User: Part of this target's surface is hard to cover with one kind of chemistry: exposed aromatic rings sit among arginines and lysines. A binder has to bury the rings without leaving the positive charges unanswered or crowding them with more positive charge. The target is the zinc finger CHC2-type domain-containing protein from Methylomonas, and the binder is a nanobody. Both are numbered sequentially along the chains shown.

Target sequence: MPKFPHAVNATDIKSQISPIIFYQSALHNVKFDRNGWNEAGLCPFHNDRKAGSFFVNLRSGAFNCFSCGAKGSDIIAFTQQRYNLSFVEALKKLQADWGLL
Starting nanobody: EVQLVESGGGLVQPGGSLRLSCAASGVTSSDSVMGWFRQAPGKGREFVATHIGIGTSVRTNYADSVKGRFTISRDNAGNSVYLQMNSLRAEDTAVYYCLFFDLGIDDVNEESLYWGQGTQVTVSS

The two are predicted to dock like this:
């Protein structure tokens, strides 16, 4: 009956959730000191015991782990992979978690 | 366009050493990752080591299986990276691939991530 409360698209989600705030929330004990690529502590995609291999880009939301090969172009891809979600499910999760319309 | 040329592979007995080299051309960014992955027959590509340069900061990372035996280094005068491999074991047998990642590009794609063609390392008694 209710279709989704309203249409959700990637552009709207990415314009409303800054990568800095997203990654500070999603990652443990990270400190960021530049725009663009930053070392981002322990990789959440494998049993990582030492920092140094996991990077996030604070302009785009992209991420890459040189140890396990996890990568993506934005916070939606991160959310998909972190929680094993479809694209649409990841959009809905981001909308819900961040209280977006 | 960045191009990567690996060299230094070969056949060596267990306990021996090899030094791999990778020369990058066409590099325009001052911030980059260079490093090595390897692929054994029938297996996926496996991380070996990275050299990460951001501004004046340098970090190196190693897979647990190679720590203490392999050392990655990078030439300040050029865009070459080296892998000194000591105490080689049969399980180090693989094709070793050089990688270059341009930290000046805000994505992970064909413009930011480059792979070499590979150099064979065979450790056999």
């Amino acid at each position: 009956m209710p279709k989704f409360p309203h249409a959700v698209n990637a552009t709207d989600i990415k314009s409303q959730i800054s990568p800095i705030i997203f990654y500070q929330s999603a990652l443990h004990n990270v400190k960021f000191d530049r725009n663009g690529w930053n070392e981002a502590g322990l990789c959440p995609f494998h049993n990582d015991r030492k920092a140094g291999s996991f990077f996030v880009n604070l302009r785009s939301g992209a991420f890459n782990c040189f140890s396990c090969g996890a990568k993506g172009s934005d916070i939606i891809a991160f959310t998909q992979q972190r929680y094993n979600l479809s694209f649409v499910e990841a959009l809905k999760k981001l909308q819900a978690d961040w209280g977006l319309l | 366009e960045v191009q990567l040329v690996e060299s230094g592979g070969g056949l060596v007995q267990p306990g021996g050493s090899l030094r791999l080299s990778c020369a990058a051309s066409g590099v325009t960014s001052s911030d980059s990752v260079m490093g090595w992955f390897r692929q054994a027959p029938g297996k996926g590509r496996e991380f070996v080591a990275t050299h990460i340069g951001i501004g004046t900061s340098v970090r190196t990372n190693y897979a647990d299986s190679v720590k203490g035996r392999f050392t990655i280094s990078r030439d300040n005068a050029g865009n070459s990276v080296y892998l000194q491999m000591n105490s080689l074991r049969a399980e180090d047998t693989a094709v070793y691939y050089c990688l270059f990642f341009d930290l000046g590009i805000d994505d992970v794609n064909e413009e930011s991530l480059y792979w070499g063609q590979g150099t064979q390392v065979t450790v056999s008694s």

How does the starting design meet that surface?

Expert: Everything here, structures and binding effects alike, is computed rather than observed. In the model, the nanobody's I52 and I54, both in CDR2, lie against the target's F55, and I54 also reaches R34. From CDR3, F101 covers W37 and F66, while L103 and V108 add greasy contact with W37. D106 handles the polar side: it forms a salt bridge with the target's R59 and its side chain hydrogen-bonds to N57. The I105 backbone hydrogen-bonds to W37.

User: The first candidate makes two replacements in CDR3, D to S at position 107 and L to E at position 113. How would they change the binder's engagement with the target?

Expert: They are predicted to strengthen it, so this candidate becomes the working design. D107 hydrogen-bonded to the target's S73, and S107 gives that up for slight contact with R59. L113 only grazed K71, whereas E113 forms a salt bridge with it. Matching a negative charge to that lysine probably helps, though the two replacements are not separated.

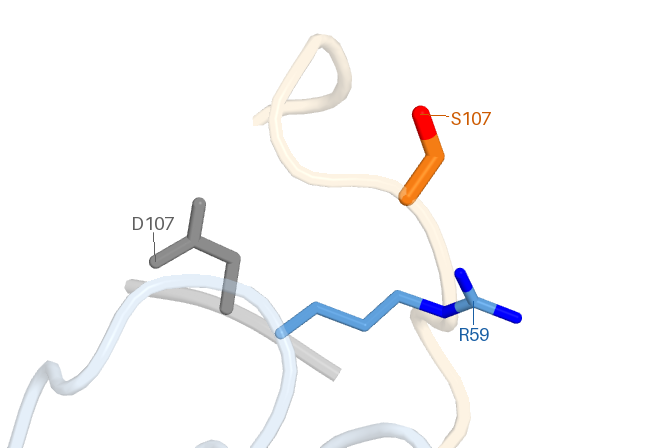
D to S at position 107, with the old binder laid onto the new pose: old side chain gray, new one orange, and the target's R59 blue. Dashes in these pictures mark polar contacts in a single prediction; a bond that most other predictions lack is treated as absent in the text.

User: Next come two CDR2 replacements, I to R at position 52 and V to G at position 58. Would they disrupt binding to the target?

Expert: Yes, binding is predicted to be weaker, and the working design stays as it was. I52 was nestled against the target's S53, F55 and F66. R52 keeps only F55 of those, and although it forms a salt bridge with E39, it also sits near the like-charged R34. Position 58 has no steady contact with the target either way. A charged side chain is probably a poor substitute for a greasy one beside these rings, but the pair doesn't prove which replacement is responsible.

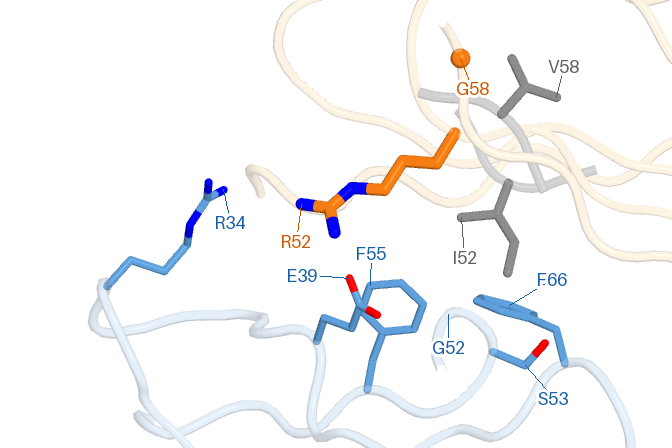
I to R at position 52 and V to G at position 58, with the target's R34, E39, G52, S53, F55 and F66.

User: Would you keep or drop a candidate with N to T at position 109, in CDR3?

Expert: Keep it; predicted binding improves, and T109 joins the working design. Neither N109 nor T109 touches the target steadily, so any benefit must be indirect. Elsewhere, I54 regains contact with the target's R34 and V108 with N64, while I52 loses F66. Those mixed changes don't really explain the gain.

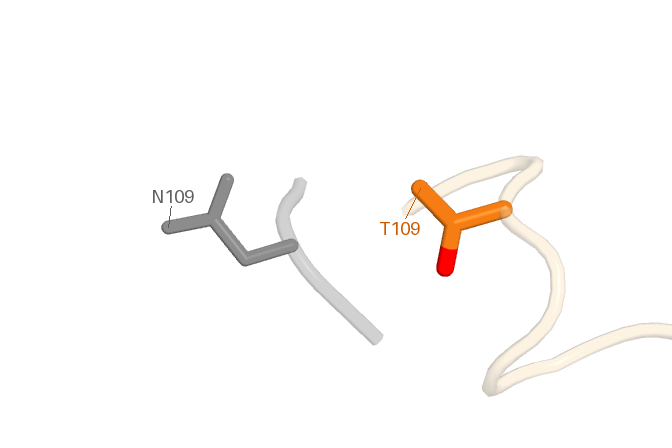
N to T at position 109, with the old binder laid onto the new pose; no target residue is close enough to be drawn.

User: Now I to R at position 52 by itself. Does predicted binding to the target drop?

Expert: Yes, and by a large margin, so I52 stays in the working design. R52 still touches the target's F55 and gains a salt bridge with E39, but it again lies near R34. Around it, I54 loses both R34 and F55, and D106 loses its hydrogen bond to N57. With no second replacement to share the blame, the fault lies with arginine here. The likely reason is that its charge is costly to bury where a greasy side chain fits, and one salt bridge doesn't repay that.

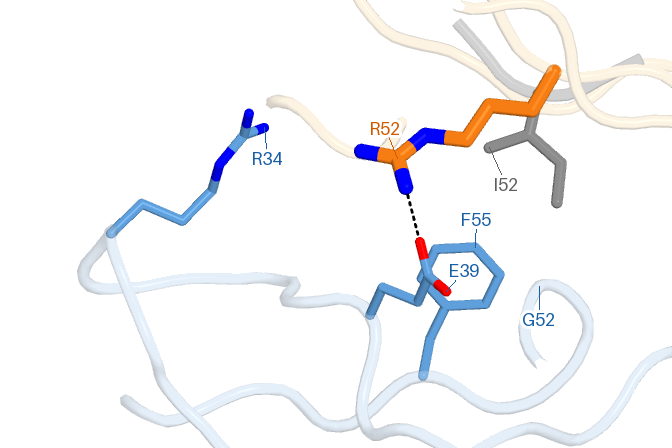
I to R at position 52, with the target's R34, E39, G52 and F55.

User: Consider this statement: G to R at position 53 together with R to V at position 59, both in CDR2, would impair recognition of the target. True?

Expert: Not true; recognition is predicted to improve, and both replacements enter the working design. R59 on the binder was hydrogen-bonded to the backbone of the target's A51 and rested on G52. V59 keeps only a light touch on G52, and R53 makes no steady contact. Meanwhile I54 gains contact with W37. That extra greasy contact may help, but the local losses make the result hard to explain, and the two replacements can't be credited separately.

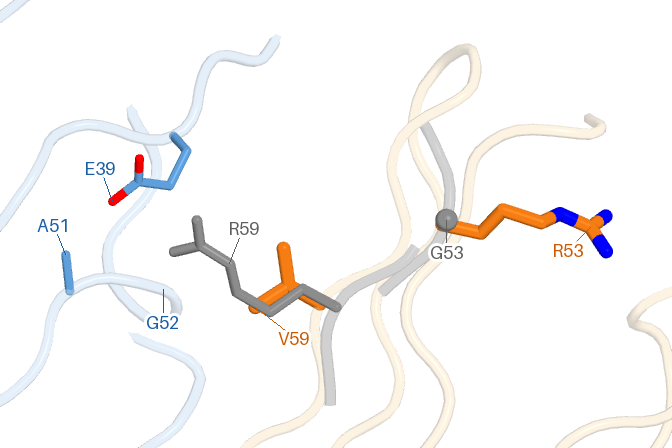
R to V at position 59 and G to R at position 53, with the target's E39, A51 and G52.

User: Will I to R at position 52, now paired with D to N at position 102 in CDR3, let the binder engage the target more strongly?

Expert: No, far less strongly, according to the prediction. The working design is unchanged. R52 still lies against the target's F55, and N102 grazes W37 just as D102 did. The losses are elsewhere: I54 leaves W37, N61 no longer hydrogen-bonds to the backbone of G52, and the binder's D64 loses its salt bridge with R49. The result fits the earlier cost of arginine at 52, though this pair alone can't rule out a part for N102.

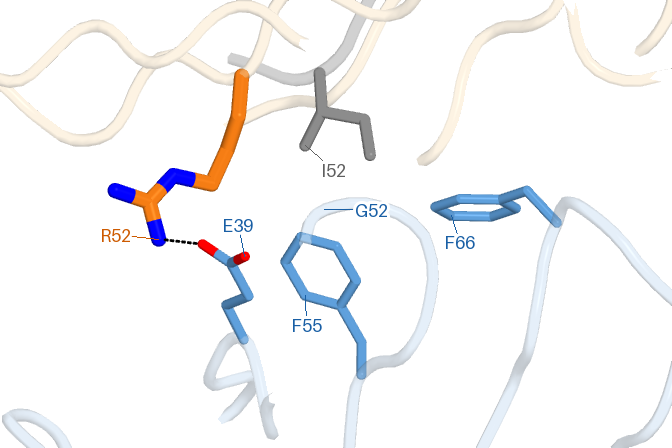
I to R at position 52, from the candidate that also carries D to N at position 102, with the target's E39, G52, F55 and F66.

User: How would D to Q at position 31 in CDR1, with F to S at position 101 in CDR3, change engagement?

Expert: It is predicted to weaken it greatly, so both original residues stay. F101 covers the target's W37 and F66, while D31 has no steady contact. With the replacements, the model no longer settles on a trustworthy arrangement, so the new contacts can't be read. Serine is small and polar, and probably can't fill the space phenylalanine leaves between two aromatic residues, though D31Q is not ruled out as a contributor.

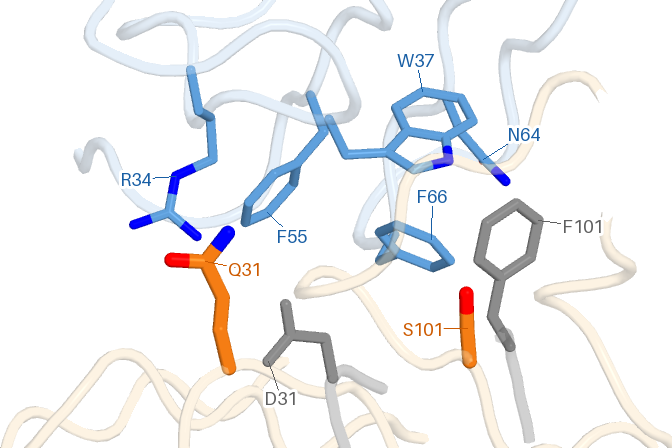
F to S at position 101 and D to Q at position 31, with the target's R34, W37, F55, N64 and F66.

User: Would I to R at position 52 plus I to T at position 105 in CDR3 disrupt binding?

Expert: Yes, severely, by the prediction, and the working design stands. R52 loses F55 and forms a salt bridge with the target's D33 instead. T105 keeps the backbone hydrogen bond to W37 that I105 made. Once more, a new salt bridge doesn't make up for a lost greasy side chain at 52. Whether threonine at 105 adds to the harm can't be told from this pair.

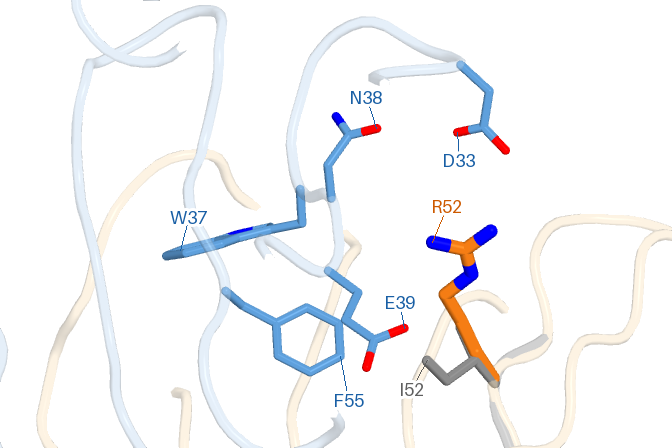
I to R at position 52, with the old binder laid onto the new pose and the target's D33, W37, N38, E39 and F55.

User: Keep or drop G to E at position 104 with E to P at position 110, both in CDR3?

Expert: Either way; predicted binding hardly shifts, so the working design is left alone. Neither position has steady contact with the target before or after. V108 does lose its contact with N64, apparently at little cost. The likely reason is simply that these side chains sit clear of the target.

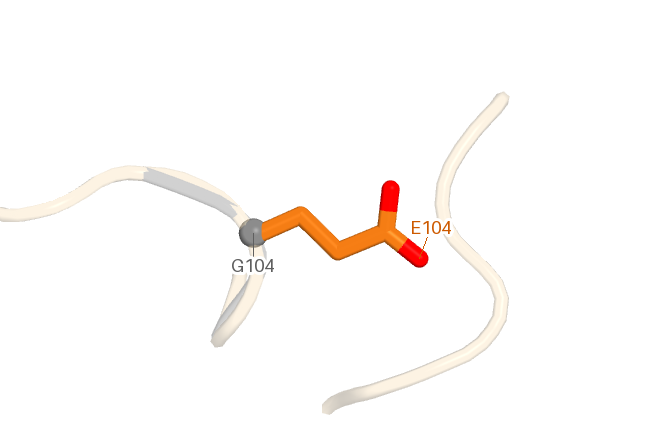
G to E at position 104; no target residue is close enough to be drawn.

User: Judge D to N at position 102 alone: does binding drop?

Expert: No, it is predicted to hold steady, and the working design keeps D102. Both side chains only brush the target's W37, so removing the negative charge seems to matter little. That also makes N102 an unlikely culprit in the earlier pairing with R52.

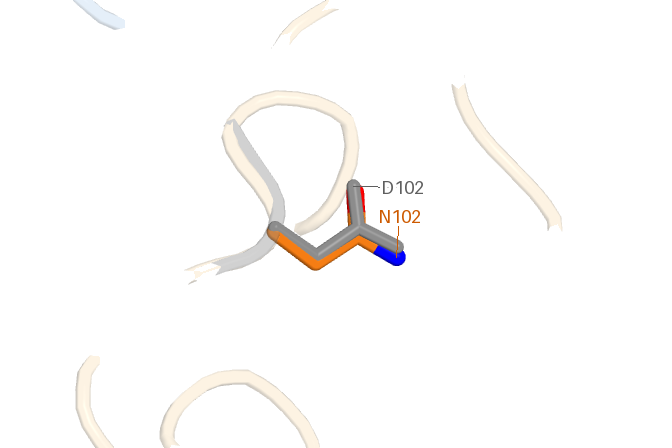
D to N at position 102; no target residue is close enough to be drawn.

User: Another statement: L to Y at position 99 and F to L at position 101, both in CDR3, would impair recognition. True?

Expert: True, and the predicted loss is large. The working design holds. Y99 makes firmer contact with the target's F66 than L99 did, but L101 keeps only F66 and gives up W37. Leucine is greasy yet lacks an aromatic ring, which may be why it can't stand in for F101. The two replacements aren't separated, however.

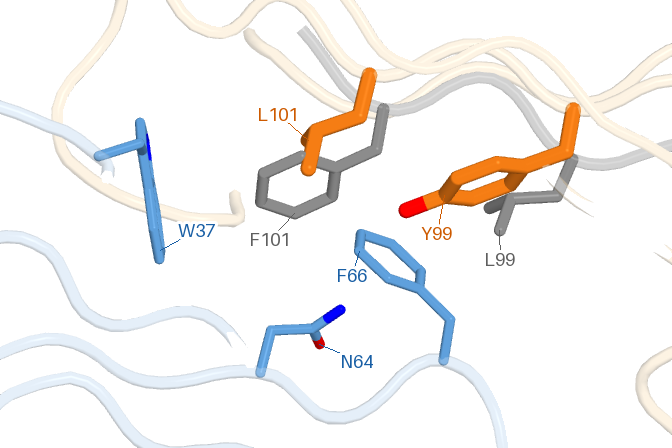
F to L at position 101 and L to Y at position 99, with the target's W37, N64 and F66.

User: Will G to F at position 55 in CDR2, with D to Q at position 106 in CDR3, give stronger engagement?

Expert: No, much weaker engagement is predicted, and neither replacement is carried forward. D106 had a salt bridge with the target's R59, a side-chain hydrogen bond to N57 and a backbone one to S60. Q106 retains just a backbone hydrogen bond, now to R59. G55 had slight contact with R34, and F55 on the binder has none that lasts. The whole modelled pose also shifts. Glutamine carries no charge to pair with R59, a plausible cause, but the bulkier residue at 55 may share it.

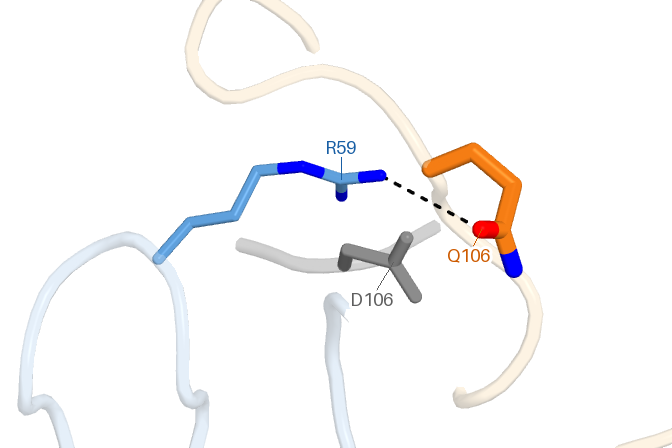
D to Q at position 106, with the old binder laid onto the new pose and the target's R59.

User: How would G to V at position 55, with E to I at position 113, change engagement?

Expert: It is predicted to weaken it sharply, so G55 and E113 remain. I113 can't form the salt bridge that E113 makes with the target's K71, and V55 has no steady contact. I54 also leaves W37, and F47 leaves S67. Losing the charge pair probably hurts, but the replacement at 55 clouds the verdict.

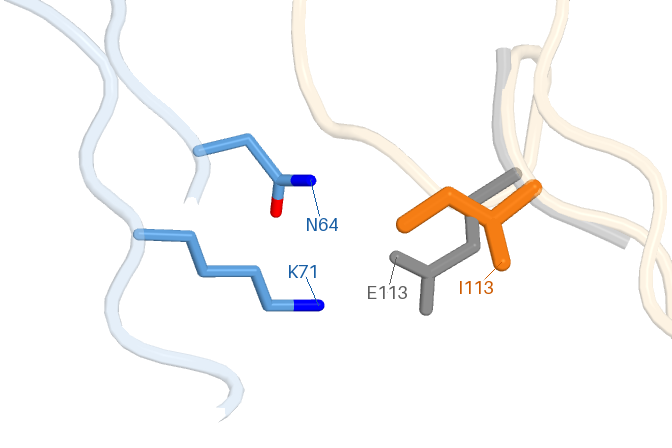
E to I at position 113, with the target's N64 and K71.

User: Would I to L at position 105, with E to L at position 113, disrupt binding?

Expert: Yes, badly, on the computed evidence, and the working design is retained. I105 supplies a backbone hydrogen bond to the target's W37, and E113 the salt bridge to K71. The model can't place the changed binder reliably, so neither contact can be traced afterwards. Leucine has no charge to offer K71, which may be part of the problem, but the share due to position 105 is unknown.

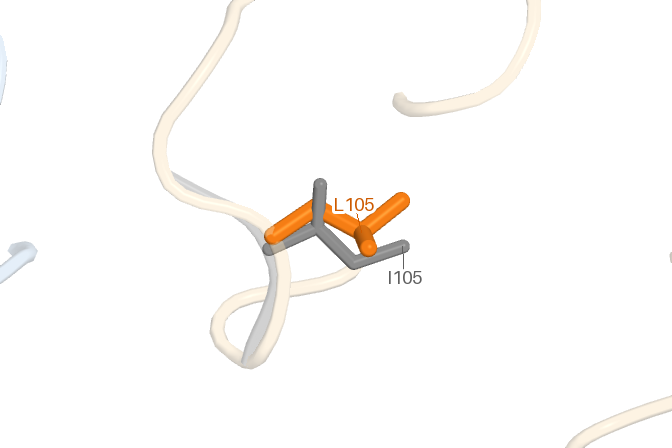
I to L at position 105; no target residue is close enough to be drawn.

User: Keep or drop I to Q at position 54 in CDR2, with F to N at position 101?

Expert: Drop it; predicted binding suffers heavily, and the working design stays put. Q54 still lies along the target's R34 and gains a hydrogen bond to the backbone of W37, but loses the greasy contact with that ring. N101 keeps F66 and loses W37. Two polar side chains in place of greasy ones probably leave W37 poorly covered, and the model can't say which matters more.

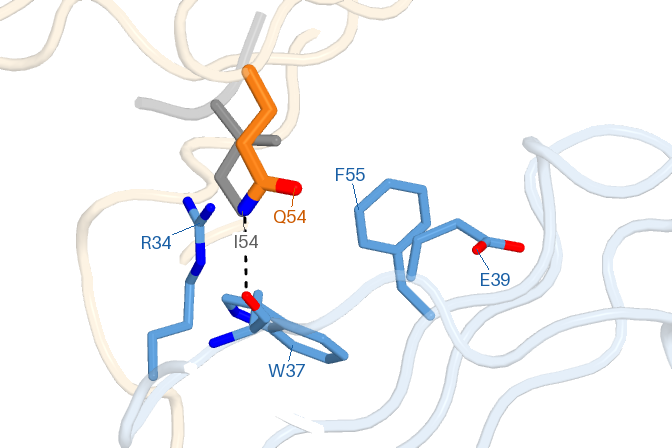
I to Q at position 54, with the target's R34, W37, E39 and F55.

User: Judge I to R at position 52 alone, on the present working design: does binding drop?

Expert: Yes, by a large predicted margin, so I52 stays. This time R52 loses F55, gains no salt bridge and sits near the target's like-charged R34. I54 also leaves W37, and N61 loses its hydrogen bond to the backbone of G52. The changes at 53 and 59 have not made arginine welcome, probably because the spot still favors a greasy, uncharged side chain.

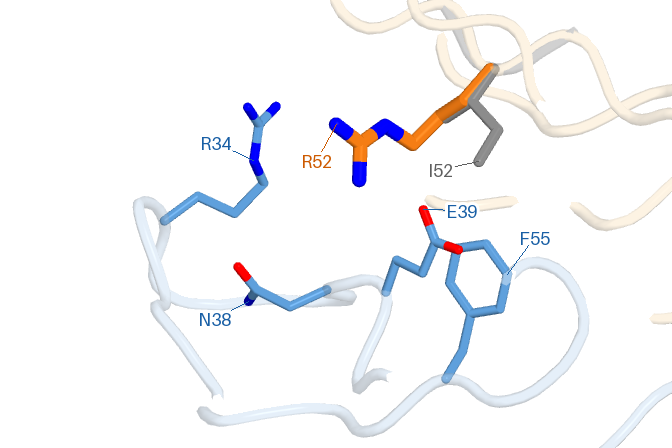
I to R at position 52, with the old binder laid onto the new pose and the target's R34, N38, E39 and F55.

User: Which design comes out best, then?

Expert: The working design as it stands, with R53, V59, S107, T109 and E113. It is predicted to bind far better than the starting nanobody, with a confidently modelled interface.

Best design: EVQLVESGGGLVQPGGSLRLSCAASGVTSSDSVMGWFRQAPGKGREFVATHIRIGTSVVTNYADSVKGRFTISRDNAGNSVYLQMNSLRAEDTAVYYCLFFDLGIDSVTEESEYWGQGTQVTVSS

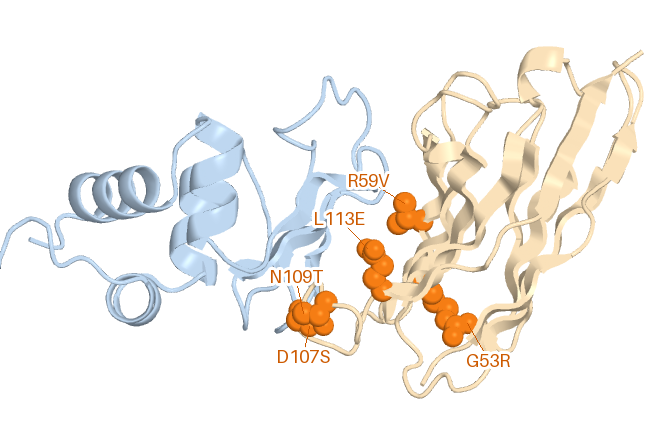
The whole final complex, target pale blue and binder pale orange, with the side chains that differ from the start as orange spheres.

User: What does this target want from a binder?

Expert: The predictions favor greasy contact over the aromatic rings, with negative charge set against selected basic residues. The clearest lesson is at position 52: keep isoleucine beside the target's F55 and avoid arginine, which fails alone and in company even when it finds an acidic partner. At 101, an aromatic side chain spanning W37 and F66 looks best, since serine, leucine and asparagine all do badly, though always alongside another replacement. Isoleucine at 54 seems to help cover W37, with the same caution.

For charge, an acid at 106 facing the target's R59 and another at 113 facing K71 are favored. Uncharged replacements there accompany large losses, but never in isolation. Glycine at 55 and isoleucine at 105 are also safer kept, on similarly shared evidence. L103 and V108 add greasy contact in the model, but neither is tested by replacement.

Positions with little contact are more forgiving: 102 accepts asparagine, and 104 and 110 tolerate their joint change. Yet T109 helps without touching the target, so a lack of contact doesn't mean a lack of effect.